Researcher: The target is a DUF2591 domain-containing protein: MDYSKLSDGEISVRLAYFLKPKYSATIHPHESTGANLSWNWFNTVQNTGYFPLRRAEELFPAMKKHRIGLTPSGKTVWQASHESGISSTHRNPLRAVAIVYLLLKESANVQDNPA

The starting antibody Fv, numbered sequentially along each chain, is: VH: QVQLTESGPGLVAPSQSLSITCTVSGFSLTNNSVHWVRQPPGKGLEWLVVIFLNGKAKYNSALKSRLSISKDNSKSQVFLKMNSLQTDDTAMYYCARNKLFDYWGQGTTLTVSS VL: DIELTQSPATLSVTPGDSVSLSCRASQSVDNDLHWYQQKSHESPRLLIKYASSLQSGIPSRFSGSGSGTDFTLSINSVETEDFGMYFCQQDDDYPYTFGGGTKLEIK

The two are predicted to dock like this:
Amino acid sequence: MDYSKLSDGEISVRLAYFLKPKYSATIHPHESTGANLSWNWFNTVQNTGYFPLRRAEELFPAMKKHRIGLTPSGKTVWQASHESGISSTHRNPLRAVAIVYLLLKESANVQDNPA
Amino acid sequence: QVQLTESGPGLVAPSQSLSITCTVSGFSLTNNSVHWVRQPPGKGLEWLVVIFLNGKAKYNSALKSRLSISKDNSKSQVFLKMNSLQTDDTAMYYCARNKLFDYWGQGTTLTVSS
Amino acid sequence: DIELTQSPATLSVTPGDSVSLSCRASQSVDNDLHWYQQKSHESPRLLIKYASSLQSGIPSRFSGSGSGTDFTLSINSVETEDFGMYFCQQDDDYPYTFGGGTKLEIK
Repeated sequence: MDYSKLSDGEISVRLAYFLKPKYSATIHPHESTGANLSWNWFNTVQNTGYFPLRRAEELFPAMKKHRIGLTPSGKTVWQASHESGISSTHRNPLRAVAIVYLLLKESANVQDNPA
Repeated sequence: QVQLTESGPGLVAPSQSLSITCTVSGFSLTNNSVHWVRQPPGKGLEWLVVIFLNGKAKYNSALKSRLSISKDNSKSQVFLKMNSLQTDDTAMYYCARNKLFDYWGQGTTLTVSS
Repeated sequence: DIELTQSPATLSVTPGDSVSLSCRASQSVDNDLHWYQQKSHESPRLLIKYASSLQSGIPSRFSGSGSGTDFTLSINSVETEDFGMYFCQQDDDYPYTFGGGTKLEIK
């Protein structure tokens, strides 16, 4: 999977699969940079917004657990990196971290799949 | 097509060292990690070590003092060395691709016996 | 080290039966739990990744569920090629560990 081509909303949905496993996630209908998390409560569907690329608290526990680092790269770009050599750069440091996290979870070569 | 193939000595005496090679094709060692996993006859699986994209490694702490791993990216080969072999190191040794072990080699048998 | 306890140790079934295999972790592994099949004299094969995601090329009769500490592999309508060993494996923390396995055998 080439995460650099995904929208912030698509990245957010993929993050929710790992970090919000008890919810169903789709691209947020009004804030396409995030996801909508839904679940059933007494026969009614409940919803809440999920914005891991804007809310650092949504990603920091994963960043700490997997020891993902951040360093400045040039004037306006950040590099996220992991000891394995997996890295990503982006103007939004949270998106850089998120992409490294997804690469760690889905394997380095998942981006070249298929068909 | 993705393929991993292990090769090793087969039979080794106690106290000696094991060297086994995983030769890979269909993917690059600069973009993929490789793990070693062993399986004693009739028993379960034991994770040994990973070598990452950048050549750094993480070892199973129970075996760390006896294991070393390296690779040659240009030859598509990963090398595992284990020192001070004992009879309970007898097992099938597999290499596997990436964190998910999505591809495995066929394995190479190591027998440690006098 | 995170221990994975699989039960039962052996399941004897007739083709066409549906079965569930259990894997329990000694501490939460989130969704970092994967299932492998190993047939006699073969290498393991990845079936289910991240508790519930079916690996490409694996028949849809296989499914996985659970999170945290309790996980289940289900096989709907067992076929003759499904007999063999099934292992769960966690990669939430080092060292990566496997369960002891469940043998699926013909009754």

Modeller: All structures and outcomes here are computed predictions, not measurements.

Researcher: I'm curious whether heavy N54Q with light S52I leaves the target bound more firmly than the starting design does.

Modeller: No, less firmly, by prediction. In CDR-H2, heavy N54 hydrogen-bonds to the backbone of target E83 and S84. The longer glutamine loses those bonds and only rests against target G85. Light 52 grazes target Y17 either way, so I suspect the heavy mutation, though the round doesn't isolate it.

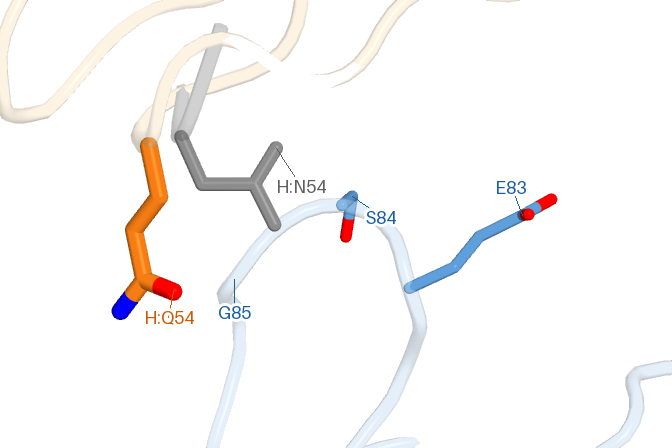
Heavy N54Q near target E83, S84 and G85, with the old side chain gray, the new one orange and target residues blue. Throughout, dashed lines are the polar contacts of just the one model drawn; the description keeps to bonds found in a majority of the models.

Researcher: What happens to binding when the binder carries light Y50R?

Modeller: It is predicted to deteriorate. Light Y50, in CDR-L2, lies against target Y17, F18 and K105 and hydrogen-bonds to the K105 backbone. Arginine keeps Y17 and F18 but loses K105, perhaps because its positive charge is unwelcome beside a lysine.

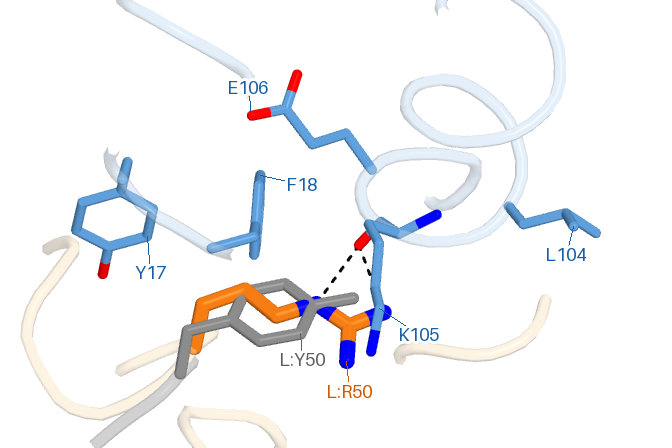
Light Y50R with target Y17, F18, L104, K105 and E106.

Researcher: Would swapping the running best for heavy F52W with light D30M improve our hit?

Modeller: Yes, a predicted improvement, and both mutations carry forward. Heavy F52 touches only target S84, while the larger tryptophan also covers H82 and E83. In CDR-L1, methionine trades a salt bridge with target K65 for nonpolar contact with L19 and P21. Heavy K58 loses its salt bridge to target E83, and heavy N54 a backbone bond to S84. Added packing seems to outweigh these losses, but neither mutation can take sole credit.

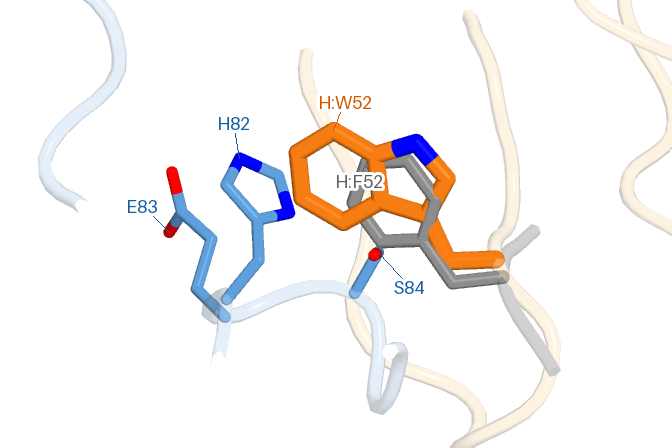
Heavy F52W with target H82, E83 and S84.

Researcher: Where does light Y50H land relative to the running best?

Modeller: On par in the predictions, so tyrosine stays. Histidine no longer packs against target K105, but still bonds to its backbone and lies against Y17 and F18. It adds a backbone bond to target Y17, and heavy K99 gains one to L104. A smaller polar ring apparently suffices.

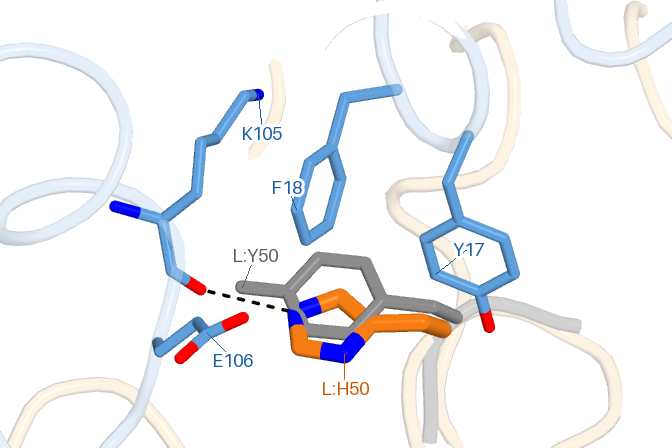
Light Y50H with target Y17, F18, K105 and E106.

Researcher: Does light Y50G hold the target more firmly?

Modeller: No, it is predicted to hold far less firmly. Glycine offers only a backbone bond to target Y17, with no side chain to pack against Y17, F18 or K105. Light M30 and N31 also lose target P21, and light S53 its bond to Y17. Despite new CDR-H3 contacts, this suggests the ring supports the surrounding patch.

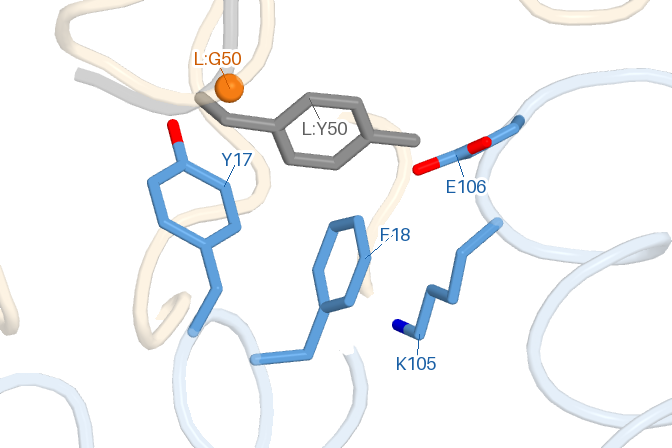
Light Y50G with target Y17, F18, K105 and E106.

Researcher: What happens with light M30D and light N31H together?

Modeller: Predicted binding deteriorates. Aspartate recovers the salt bridge with target K65 but gives up L19 and P21. Histidine keeps target P21, yet loses the asparagine's contact with F18 and its bond to the Y17 backbone. The salt bridge apparently cannot cover the combined cost.

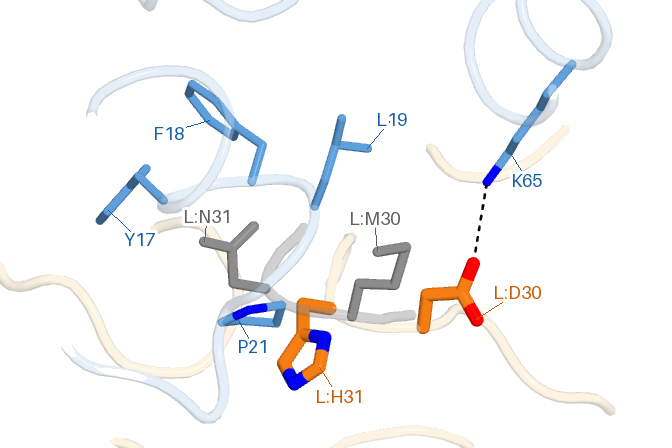
Light N31H and M30D with target Y17, F18, L19, P21 and K65.

Researcher: Would heavy L53F improve our hit?

Modeller: Yes, the predictions show an improvement, and it joins the running best. In CDR-H2, leucine touches only target V110. Phenylalanine instead spreads across target S84, G85, I86 and N109, while heavy L100 gains contact with S107. A flat ring plausibly suits the surface left open by glycine, with isoleucine as a nonpolar neighbour.

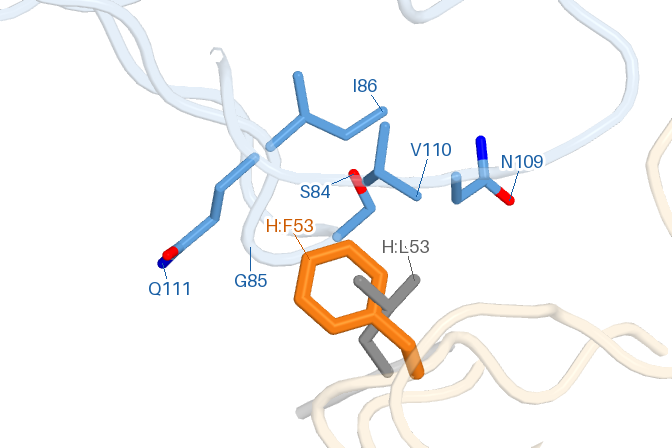
Heavy L53F with target S84, G85, I86, N109, V110 and Q111.

Researcher: Where does heavy F53L with light N31H land?

Modeller: Far below the running best, as modelled. Leucine keeps only target N109 from the ring's footprint. Histidine retains the bond to the target Y17 backbone but shifts its packing from P21 toward Y17, and light Y50 stops packing against K105. Undoing the phenylalanine probably explains part of the drop, and histidine may add to it.

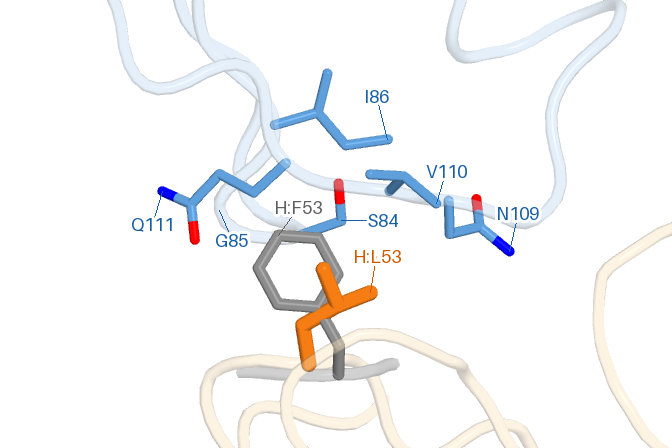
Heavy F53L with target S84, G85, I86, N109, V110 and Q111.

Researcher: I'd appreciate your insight on whether heavy F53I with light Y50W binds more firmly.

Modeller: No, less firmly, according to the predictions. Tryptophan preserves the tyrosine's contacts and adds target E106. Isoleucine, branched and shorter than phenylalanine, reaches only target G85, and heavy W52 loses H82 and E83. Hydrogen bonds come and go elsewhere. The lost heavy-chain packing is the likelier cause, leaving tryptophan's own effect unknown.

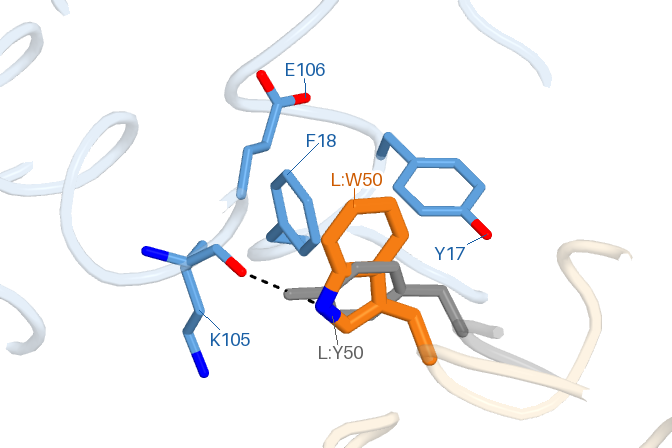
Light Y50W with target Y17, F18, K105 and E106.

Researcher: What happens to binding with heavy K99Q?

Modeller: It is expected to deteriorate. In CDR-H3, lysine lies along target L104 and K105, whereas glutamine just brushes L104 and S107. Heavy N98 trades its bond to target S107 for one to N109, and heavy L100 loses its packing on S107. Lysine's long hydrocarbon stem may be what matters.

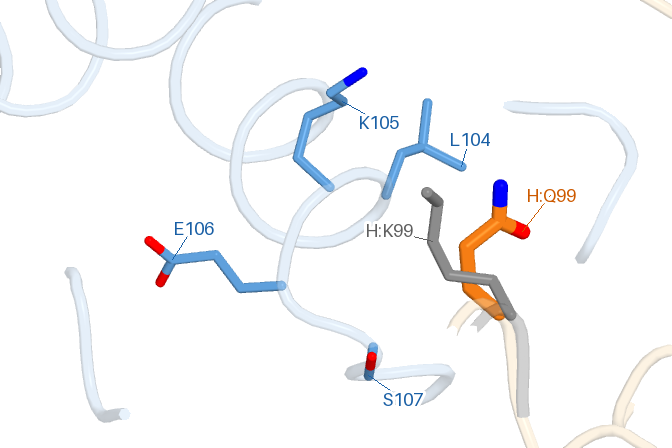
Heavy K99Q with target L104, K105, E106 and S107.

Researcher: Would swapping in light N31R improve our hit?

Modeller: Yes, a computed improvement, so it enters the running best. Arginine keeps the asparagine's bond to the target Y17 backbone and its contact with F18 and P21. It adds packing against Y17 and a second hydrogen bond to it. Its length and flat, hydrogen-donating tip probably suit this aromatic patch.

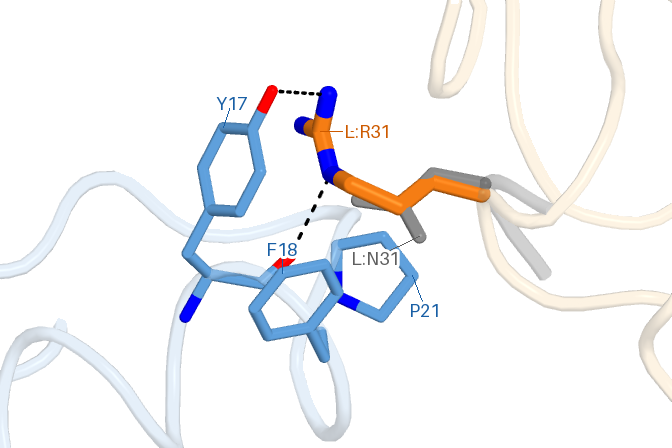
Light N31R with target Y17, F18 and P21.

Researcher: Where does light M30E with light R31N land?

Modeller: Far below, by prediction. Glutamate forms a salt bridge with target K65 at the expense of L19, and asparagine surrenders arginine's extra hold on Y17. Heavy N31 also loses a backbone bond with target N109, and heavy N98 its packing on S107. Again an acid at light 30 fails to rescue a change at 31.

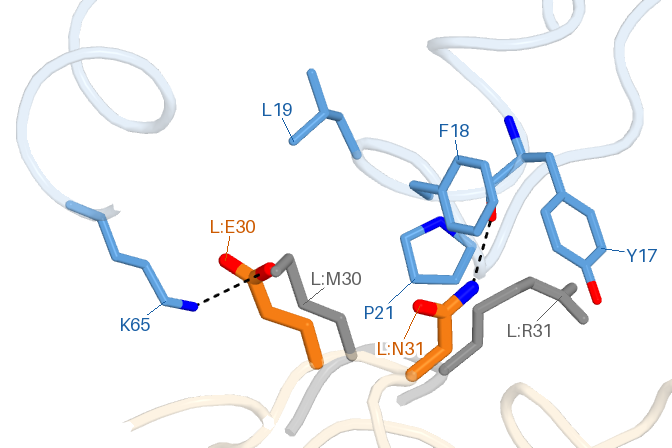
Light R31N and M30E with target Y17, F18, L19, P21 and K65.

Researcher: Does heavy K58Y with light D92T leave the target bound more firmly?

Modeller: No, far less firmly in the model. In CDR-L3, threonine reduces the salt bridge with target K65 to a hydrogen bond. Heavy 58 goes from grazing target E83 to hydrogen-bonding with it, and heavy K56 gains a salt bridge there. However, heavy W52 loses target H82 and E83, and heavy N31 its bond with N109. Either the lost charge pair or the disturbed heavy-chain contacts could be responsible.

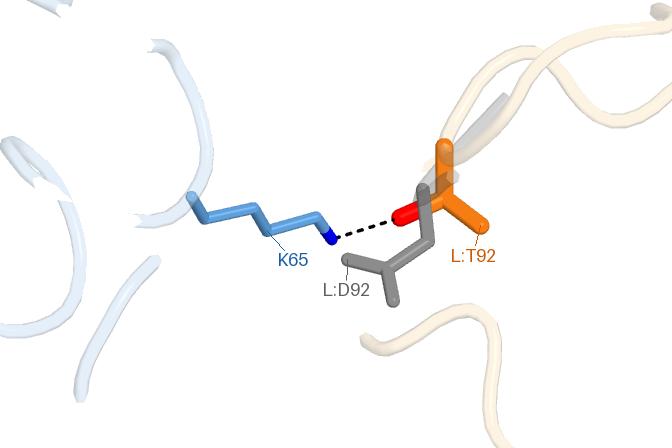
Light D92T with target K65.

Researcher: What happens when the binder carries heavy L100F?

Modeller: Predicted binding stays level, so leucine remains. It scarcely reaches target S107 from CDR-H3, while phenylalanine lies against both E106 and S107. The contacts don't explain why that brings no gain, though these polar residues may offer a nonpolar ring little.

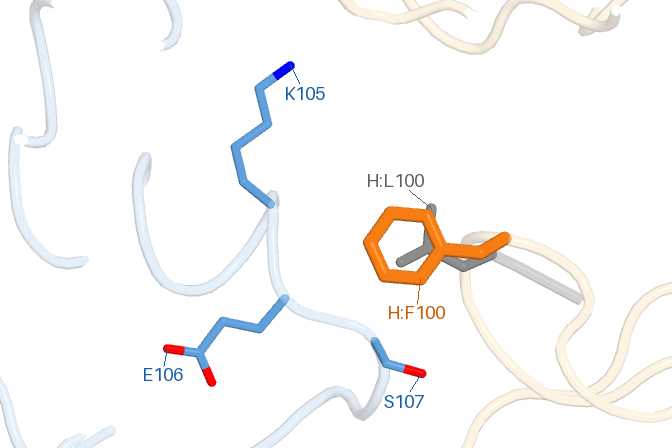
Heavy L100F with target K105, E106 and S107.

Researcher: Would light Y50P improve our hit?

Modeller: No, it is a large predicted setback. Like glycine, proline makes only a backbone bond to target Y17, losing the tyrosine's packing and its bond to K105. Light R31 loses target F18, and heavy-chain contacts with S107 and N109 go too, despite a few gains elsewhere. Proline's small ring, tied to its own backbone, probably cannot span the site.

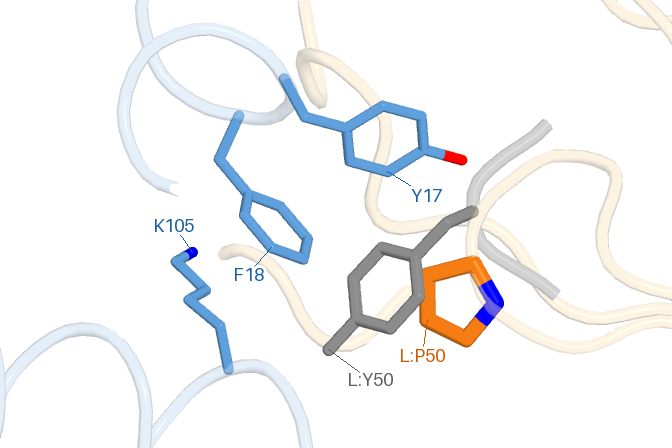
Light Y50P with target Y17, F18 and K105.

Researcher: Which design is best overall?

Modeller: The one with heavy F52W and L53F plus light D30M and N31R, predicted to bind far better than the start, with a confidently modelled interface: VH: QVQLTESGPGLVAPSQSLSITCTVSGFSLTNNSVHWVRQPPGKGLEWLVVIWFNGKAKYNSALKSRLSISKDNSKSQVFLKMNSLQTDDTAMYYCARNKLFDYWGQGTTLTVSS VL: DIELTQSPATLSVTPGDSVSLSCRASQSVMRDLHWYQQKSHESPRLLIKYASSLQSGIPSRFSGSGSGTDFTLSINSVETEDFGMYFCQQDDDYPYTFGGGTKLEIK

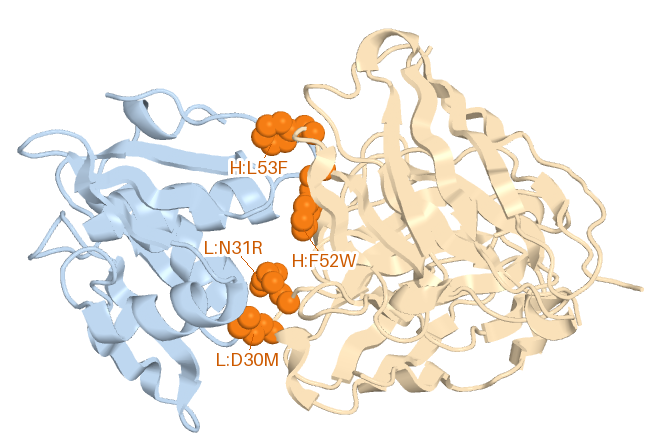
The final complex, with the target pale blue, the binder pale orange and side chains that differ from the start as orange spheres.

Researcher: What does this target want from a binder?

Modeller: The predictions favor aromatic rings at heavy 52 and 53, covering target H82 to I86, with asparagine at heavy 54 bonding to that stretch's backbone. They favor lysine at heavy 99, along target L104 and K105.

On the light chain, they favor tyrosine or histidine at 50, bridging target Y17 and F18 to the K105 backbone, and arginine at 31 against Y17. The best design also has methionine at light 30 on target L19, and aspartates at light 32 and 92 paired with target K105 and K65. Light 32 is never varied, and the support for light 30 and 92, and heavy 52 and 54, comes from paired mutations.

They argue against glycine, proline or arginine at light 50, aliphatic side chains at heavy 53 and glutamine at heavy 99. More tentatively, avoid giving up packing at light 30 for a salt bridge.